User: The target is a glutathione S-transferase from Crotonoideae: MQLFELGRKIWATKGEEQEAAKQGFIESLKLLEGELGEKPFFGGENLGYVDVALVPFYSWFYAYEVCGNFSIEAECPKLIEWAKRCLAKESVFNSLPDHKKVYGFMLELKKRFGIE
The starting minibinder is: DDDDDDDDAEDFLKSLPEEAERFYDMLEDIFVDDDDDDDDVEEAREIALQLKRAFLALLKEVEEEQ
Where does the binder sit?

Reply: Its two helices lie along a mostly helical, largely hydrophobic surface. The first runs from the target's Leu3 and Phe4 past Trp60 to Arg112, and the second returns past the target's Phe105 and Pro97 to Val52 and Tyr49. All structures and binding effects here are computed estimates that experiments would have to confirm.

User: What does A9G do as a first step?

Reply: It is predicted to bind about as tightly as the start, which remains the current lead. The binder's Ala9, in the first helix, only grazes the target's Glu35, and glycine does the same, so the methyl group seems to contribute little.

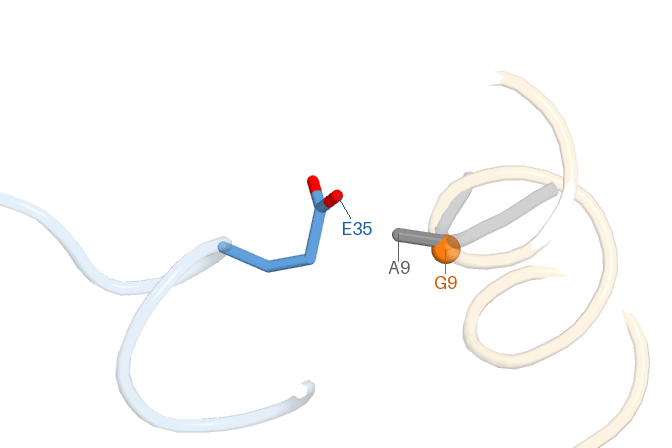
A9G beside the target's Glu35, with the old side chain gray, the new one orange and target residues blue. Throughout, dashed lines are the polar contacts of just the one model drawn; the text goes by what most predictions agree on, which may be fewer bonds.

User: What about D1S with E10R?

Reply: This design is predicted to bind more tightly and becomes the current lead. Neither position, at the binder's N-terminus and in its first helix, holds a steady target contact before or after, so contacts don't explain the gain. Making a very acidic binder less negative might help, but neither change can be credited alone.

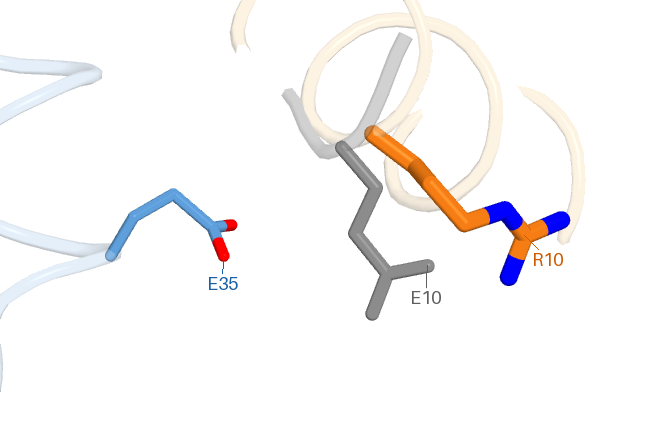
E10R with the target's Glu35.

User: And F23M with Y24F?

Reply: Predicted binding is much weaker, and both changes are dropped. In the first helix, the binder's Phe23 rests against the target's Phe4, Phe57 and Trp60, while methionine reaches only Phe4. Phenylalanine at 24 still meets the target's Pro56 but lacks the hydroxyl with which Tyr24 hydrogen-bonds to the backbone of the target's Ala53 and Phe57. Either loss could be responsible.

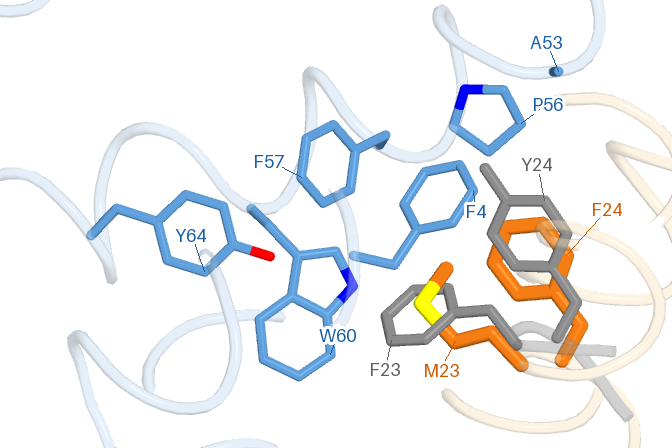
F23M and Y24F among the target's Phe4, Ala53, Pro56, Phe57 and Trp60.

User: How do L13K and Q66I fare?

Reply: The pair is predicted to bind more weakly than the current lead. The binder's Leu13 touches the target's Glu35 and Val50, whereas lysine keeps only Val50 and forms no salt bridge. At the binder's C-terminus, isoleucine makes fuller contact with the target's Tyr49 than glutamine does. A charge replacing a hydrophobic side chain at 13 is a plausible cost, though it isn't isolated.

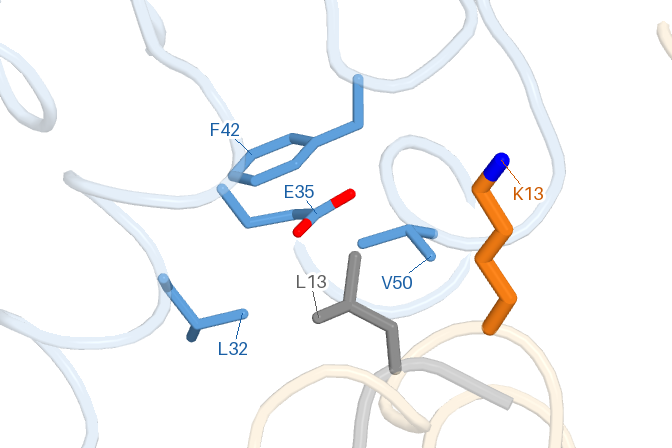
L13K near the target's Leu32, Glu35 and Val50.

User: What happens with Q50E and L58I, in the second helix?

Reply: They are predicted to bind much more weakly. The binder's Gln50 hydrogen-bonds to the backbone of the target's Ser95 and Leu96. Glutamate, which has no amide hydrogens to donate, loses those bonds and keeps only the contact with the target's Pro97. Isoleucine at 58 adds the target's Pro56 and Val92 to Val52 and Val55, so the lost bonds look the likelier cause, although its branched shape could also contribute.

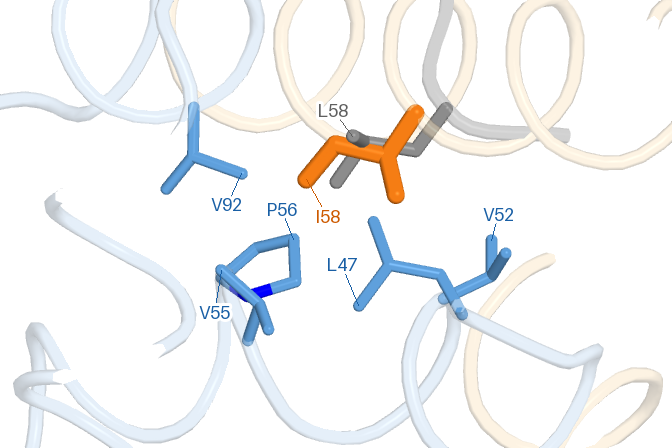
L58I among the target's Val52, Val55, Pro56 and Val92.

User: Does E19I make a difference?

Reply: Predicted binding is about unchanged, so the current lead stays. Glutamate and isoleucine both lie against the target's Phe4, suggesting that this first-helix position accepts either a charged or a hydrophobic side chain.

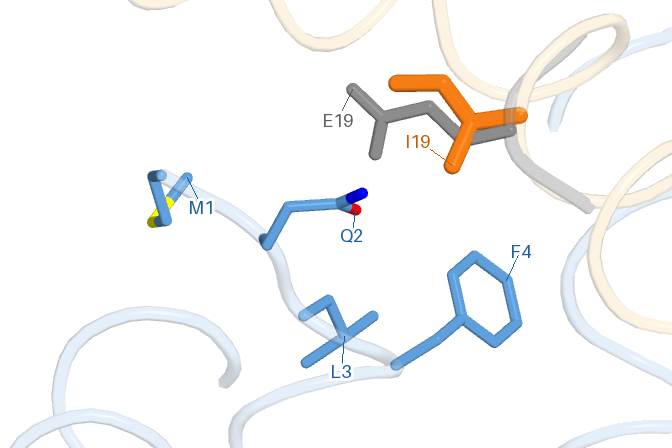
E19I beside the target's Met1, Leu3 and Phe4.

User: What about L16Y with A48M?

Reply: This design is predicted to bind much more weakly. The binder's Leu16 touches the target's Leu3 and Leu54, while tyrosine meets Phe4, Ala53 and Leu54. Methionine at 48, like alanine, contacts the target's Phe105. The target's Ala53 also loses its contact with the binder's Ala20 and its hydrogen bond with the binder's Tyr24. Added bulk at either position may disturb the fit.

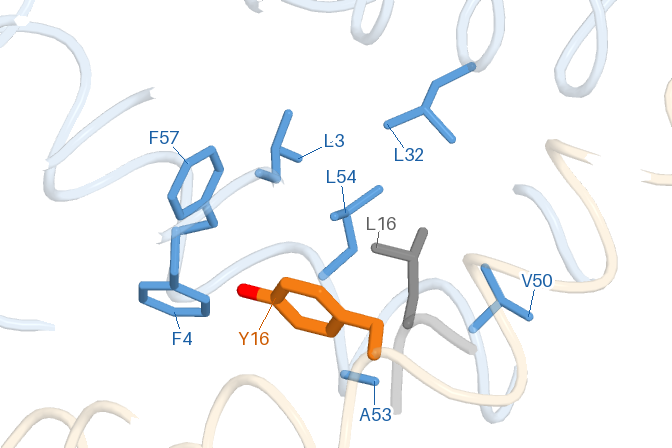
L16Y among the target's Leu3, Phe4, Ala53 and Leu54.

User: And L51R with A54S?

Reply: Binding is predicted to be much weaker, and the binder shifts on the target. Its Leu51, in the second helix, sits against the target's Pro56 and Pro97. Arginine leaves Pro56 for the target's Ser95 to Pro97 stretch and brings positive charge close to the target's Lys101. Serine at 54 keeps alanine's contact with Ser95. Repulsion and lost hydrophobic contact point toward the arginine, without clearing the serine.

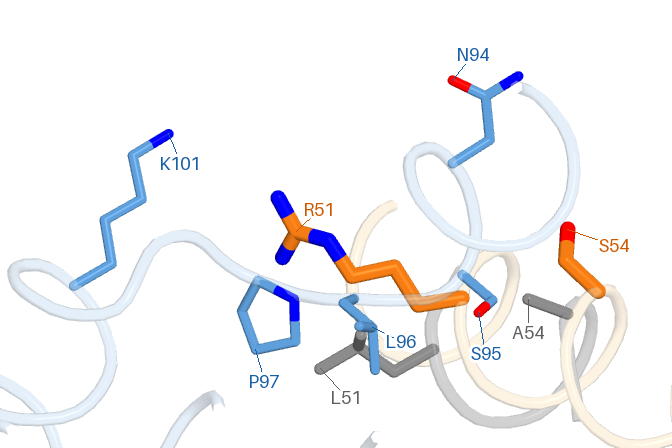
L51R and A54S near the target's Ser95, Leu96, Pro97 and Lys101, with the old binder overlaid on the new pose.

User: What does F55A do?

Reply: It is predicted to bind much more weakly. The ring of the binder's Phe55, in the second helix, covers the target's Val52 and Ala53, while alanine only brushes Val52 and Pro56. The binder's Leu59 also loses Val52. This single change suggests that the patch needs a large hydrophobic side chain to fill it.

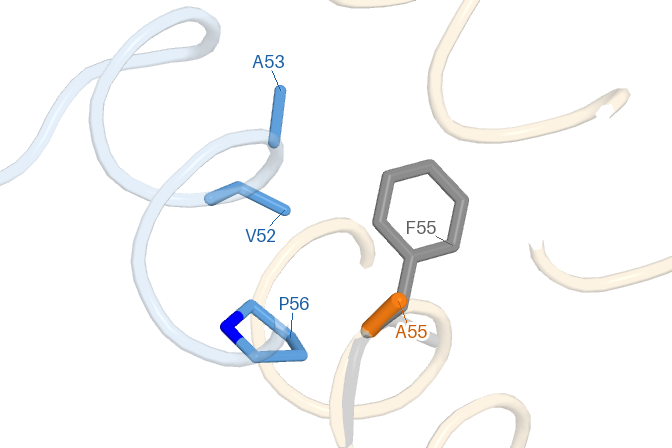
F55A opposite the target's Val52, Ala53 and Pro56.

User: And L51F?

Reply: It is predicted to bind about as tightly as the current lead, and is not carried forward. Phenylalanine keeps leucine's contacts with the target's Pro56 and Pro97 and adds Ser59, Trp60 and Val102. There appears to be room for a ring, but more contacts need not mean tighter binding.

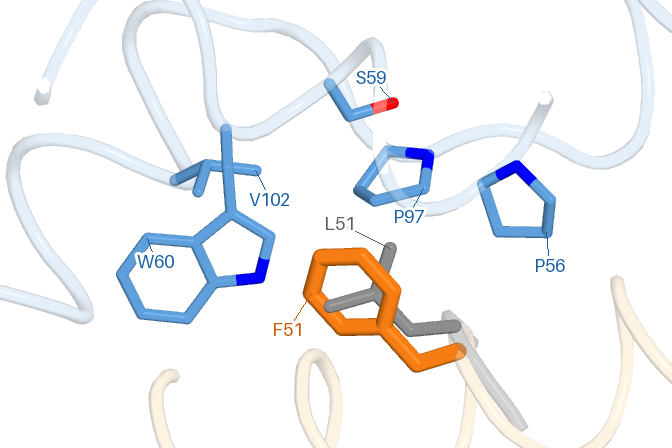
L51F among the target's Pro56, Ser59, Trp60, Pro97 and Val102.

User: What if Y24H accompanies F55A?

Reply: The combination is predicted to bind much more weakly than the current lead. Histidine still touches the target's Pro56 but, being shorter than tyrosine, makes neither hydrogen bond to the target's backbone. Alanine again has little contact with the target's Val52. Since F55A causes a large predicted loss alone, the histidine's own cost is unclear.

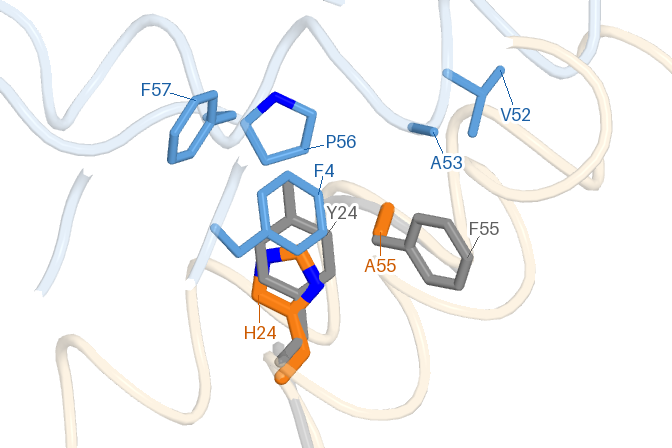
Y24H and F55A near the target's Val52, Ala53, Pro56 and Phe57.

User: How about F12Y with Y24W?

Reply: Here the prediction is much weaker binding. Tyrosine at 12 keeps phenylalanine's contacts with the target's Leu31 and Leu32, adds Met1 and Ser28, and hydrogen-bonds to the backbone of Leu3. Tryptophan at 24 meets the target's Pro56, Phe57 and Trp60 but loses tyrosine's hydrogen bonds. The binder's Phe23 and Leu27 both lose Trp60, so the larger ring may be crowding its neighbors, though the two changes aren't separated.

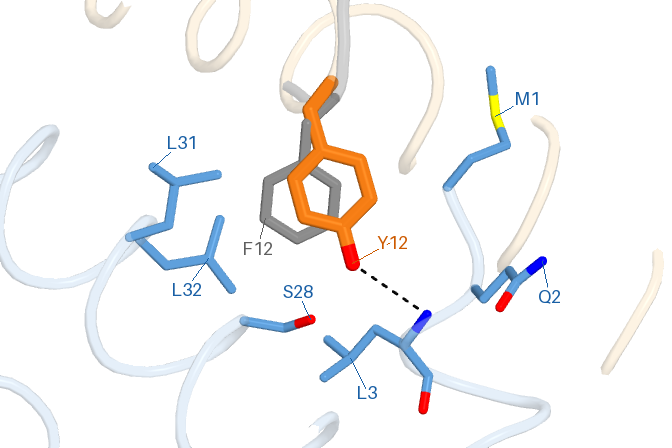
F12Y among the target's Met1, Leu3, Ser28, Leu31 and Leu32.

User: What do F31Q and Q66L do?

Reply: They are predicted to weaken binding. The binder's Phe31, late in the first helix, spans the target's Phe105, Glu108, Leu109 and Arg112, and glutamine retains only Phe105. Leucine at 66 settles against the target's Tyr49, which the original glutamine hardly reaches. Losing the broad ring at 31 probably matters, but both designs with a hydrophobic residue at 66 have weaker predicted binding, so that change may share the cost.

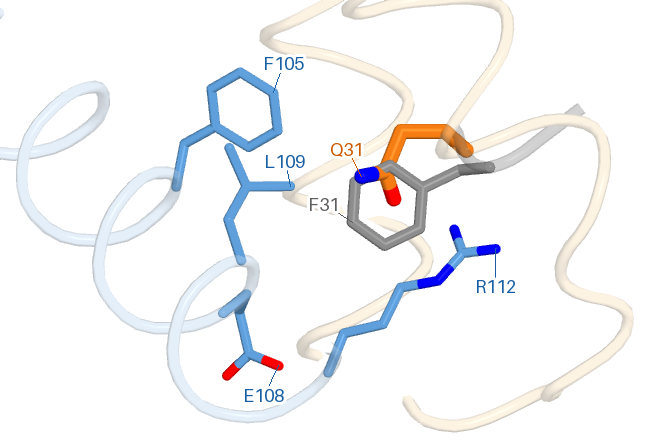
F31Q facing the target's Phe105, Glu108, Leu109 and Arg112.

User: And E43D?

Reply: Predicted binding stays about the same, as does the current lead. The binder's Glu43, in the second helix, only skims the target's Lys101, and the shorter aspartate has no steady contact. That marginal interaction seems dispensable.

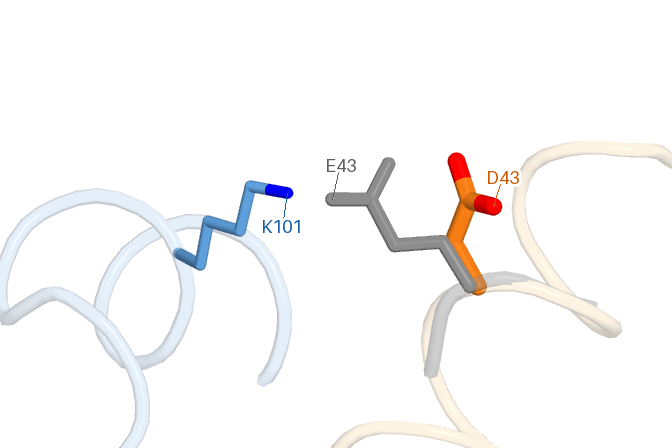
E43D with the target's Lys101.

User: What about L58H with E65Q?

Reply: The pair is predicted to bind about as tightly as the current lead, and is not adopted. Histidine keeps leucine's contact with the target's Val52, trades Val55 for Ser91 and Val92, and hydrogen-bonds to Ser95. The binder's Glu61 loses its bond to the target's Ser91, so gains and losses may cancel. Glutamine at 65 gives up only a faint contact with the target's Asn46.

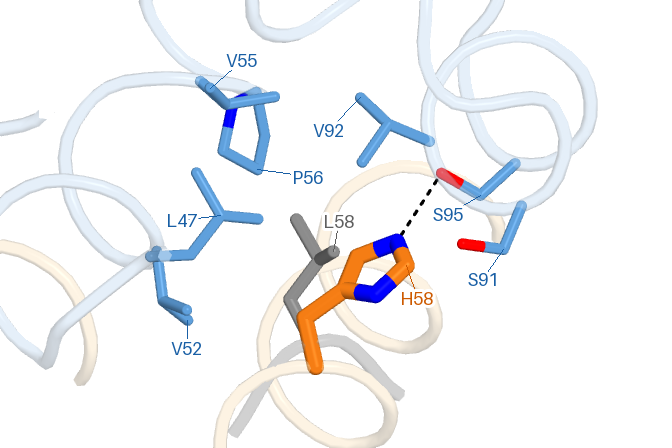
L58H among the target's Val52, Val55, Ser91, Val92 and Ser95.

User: How do A48V and F55S fare?

Reply: This design is predicted to bind much more weakly. Valine at 48 still contacts the target's Phe105, but the small, polar serine at 55 scarcely reaches the target's Val52 and Pro56. The binder's Tyr24 also loses both hydrogen bonds to the target's backbone. Given F55A, removing the ring could be enough to explain this, leaving valine's effect unknown.

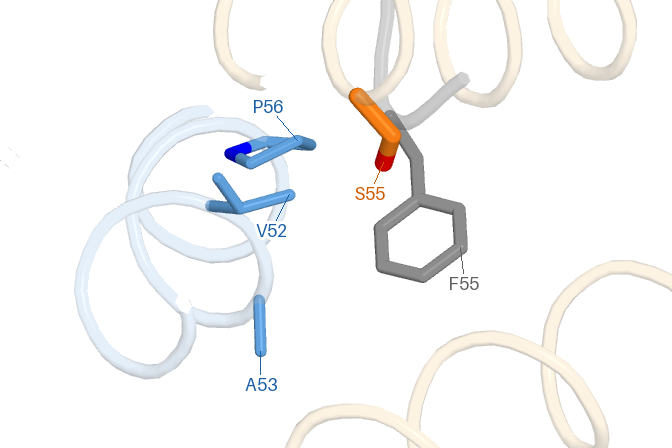
F55S opposite the target's Val52, Ala53 and Pro56.

User: And A48G?

Reply: It is predicted to bind more tightly and becomes the current lead. The binder's Ala48 presses against the target's Phe105, while glycine only grazes it, and the binder's Ile30 loses the target's Phe113. Contacts alone don't explain the gain. Removing the methyl group may let the helix settle more comfortably, which would fit the methionine and valine designs, although each of those carries a second change.

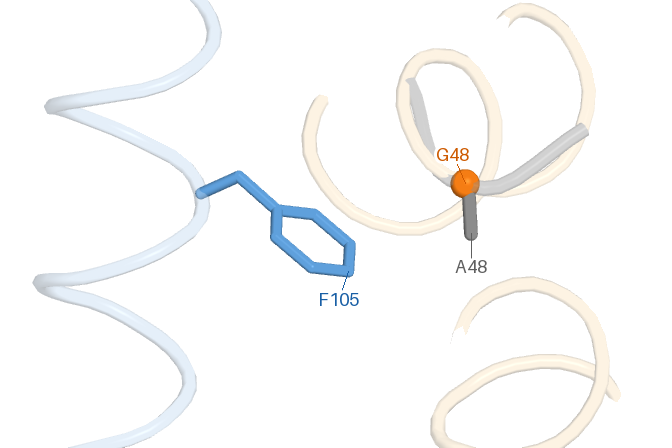
A48G next to the target's Phe105.

User: What does F55T do?

Reply: It is predicted to bind much more weakly than the current lead, so it is dropped. Threonine makes only glancing contact with the target's Val52 and Pro56, and the binder's Ala20 loses the target's Ala53. Like alanine and serine, it seems too small to replace the ring.

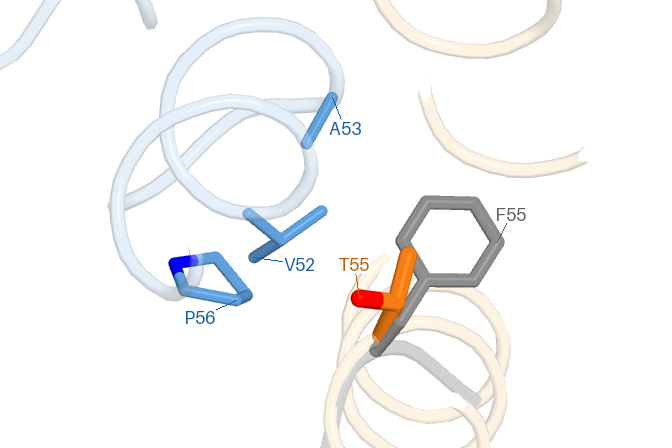
F55T opposite the target's Val52, Ala53 and Pro56.

User: Which design is best overall?

Reply: The one carrying D1S, E10R and A48G, which is predicted to bind more tightly than the start, with a confidently modelled interface: SDDDDDDDARDFLKSLPEEAERFYDMLEDIFVDDDDDDDDVEEAREIGLQLKRAFLALLKEVEEEQ

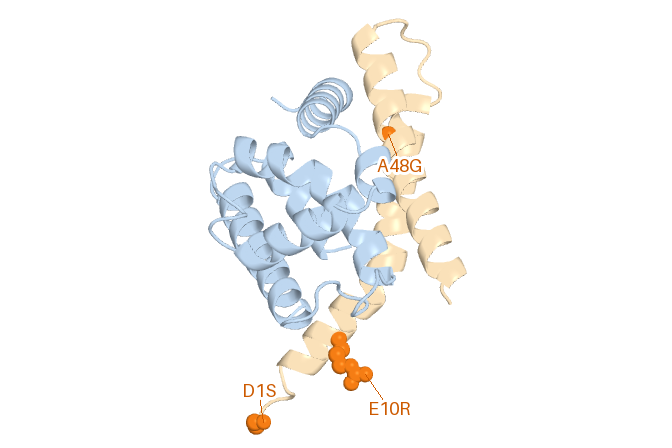
The final complex, with the target pale blue, the binder pale orange and side chains that differ from the start as orange spheres.

User: So what does this target want from a binder?

Reply: The predictions favor a hydrophobic face held in place by hydrogen bonds to the target's backbone. The clearest need is a large hydrophobic side chain at binder position 55, phenylalanine here, over the target's Val52 and Ala53. Glycine is favored over alanine at 48, opposite the target's Phe105.

Paired changes give less certain support for keeping the binder's Tyr24 and Gln50 as hydrogen-bond donors, Phe23 against the target's aromatic cluster, Phe31 across the target's Phe105 to Arg112, and leucines at 13 and 16. Binder position 51 accepts leucine or phenylalanine, while 9, 19 and 43 tolerate the changes tried. Ser1 and Arg10 are favored together, without steady target contacts.

The predictions argue against small residues at 55 and, more tentatively, against extra bulk at 16 or 48, replacing Tyr24, glutamate at 50, and positive charge at 51 near the target's Lys101.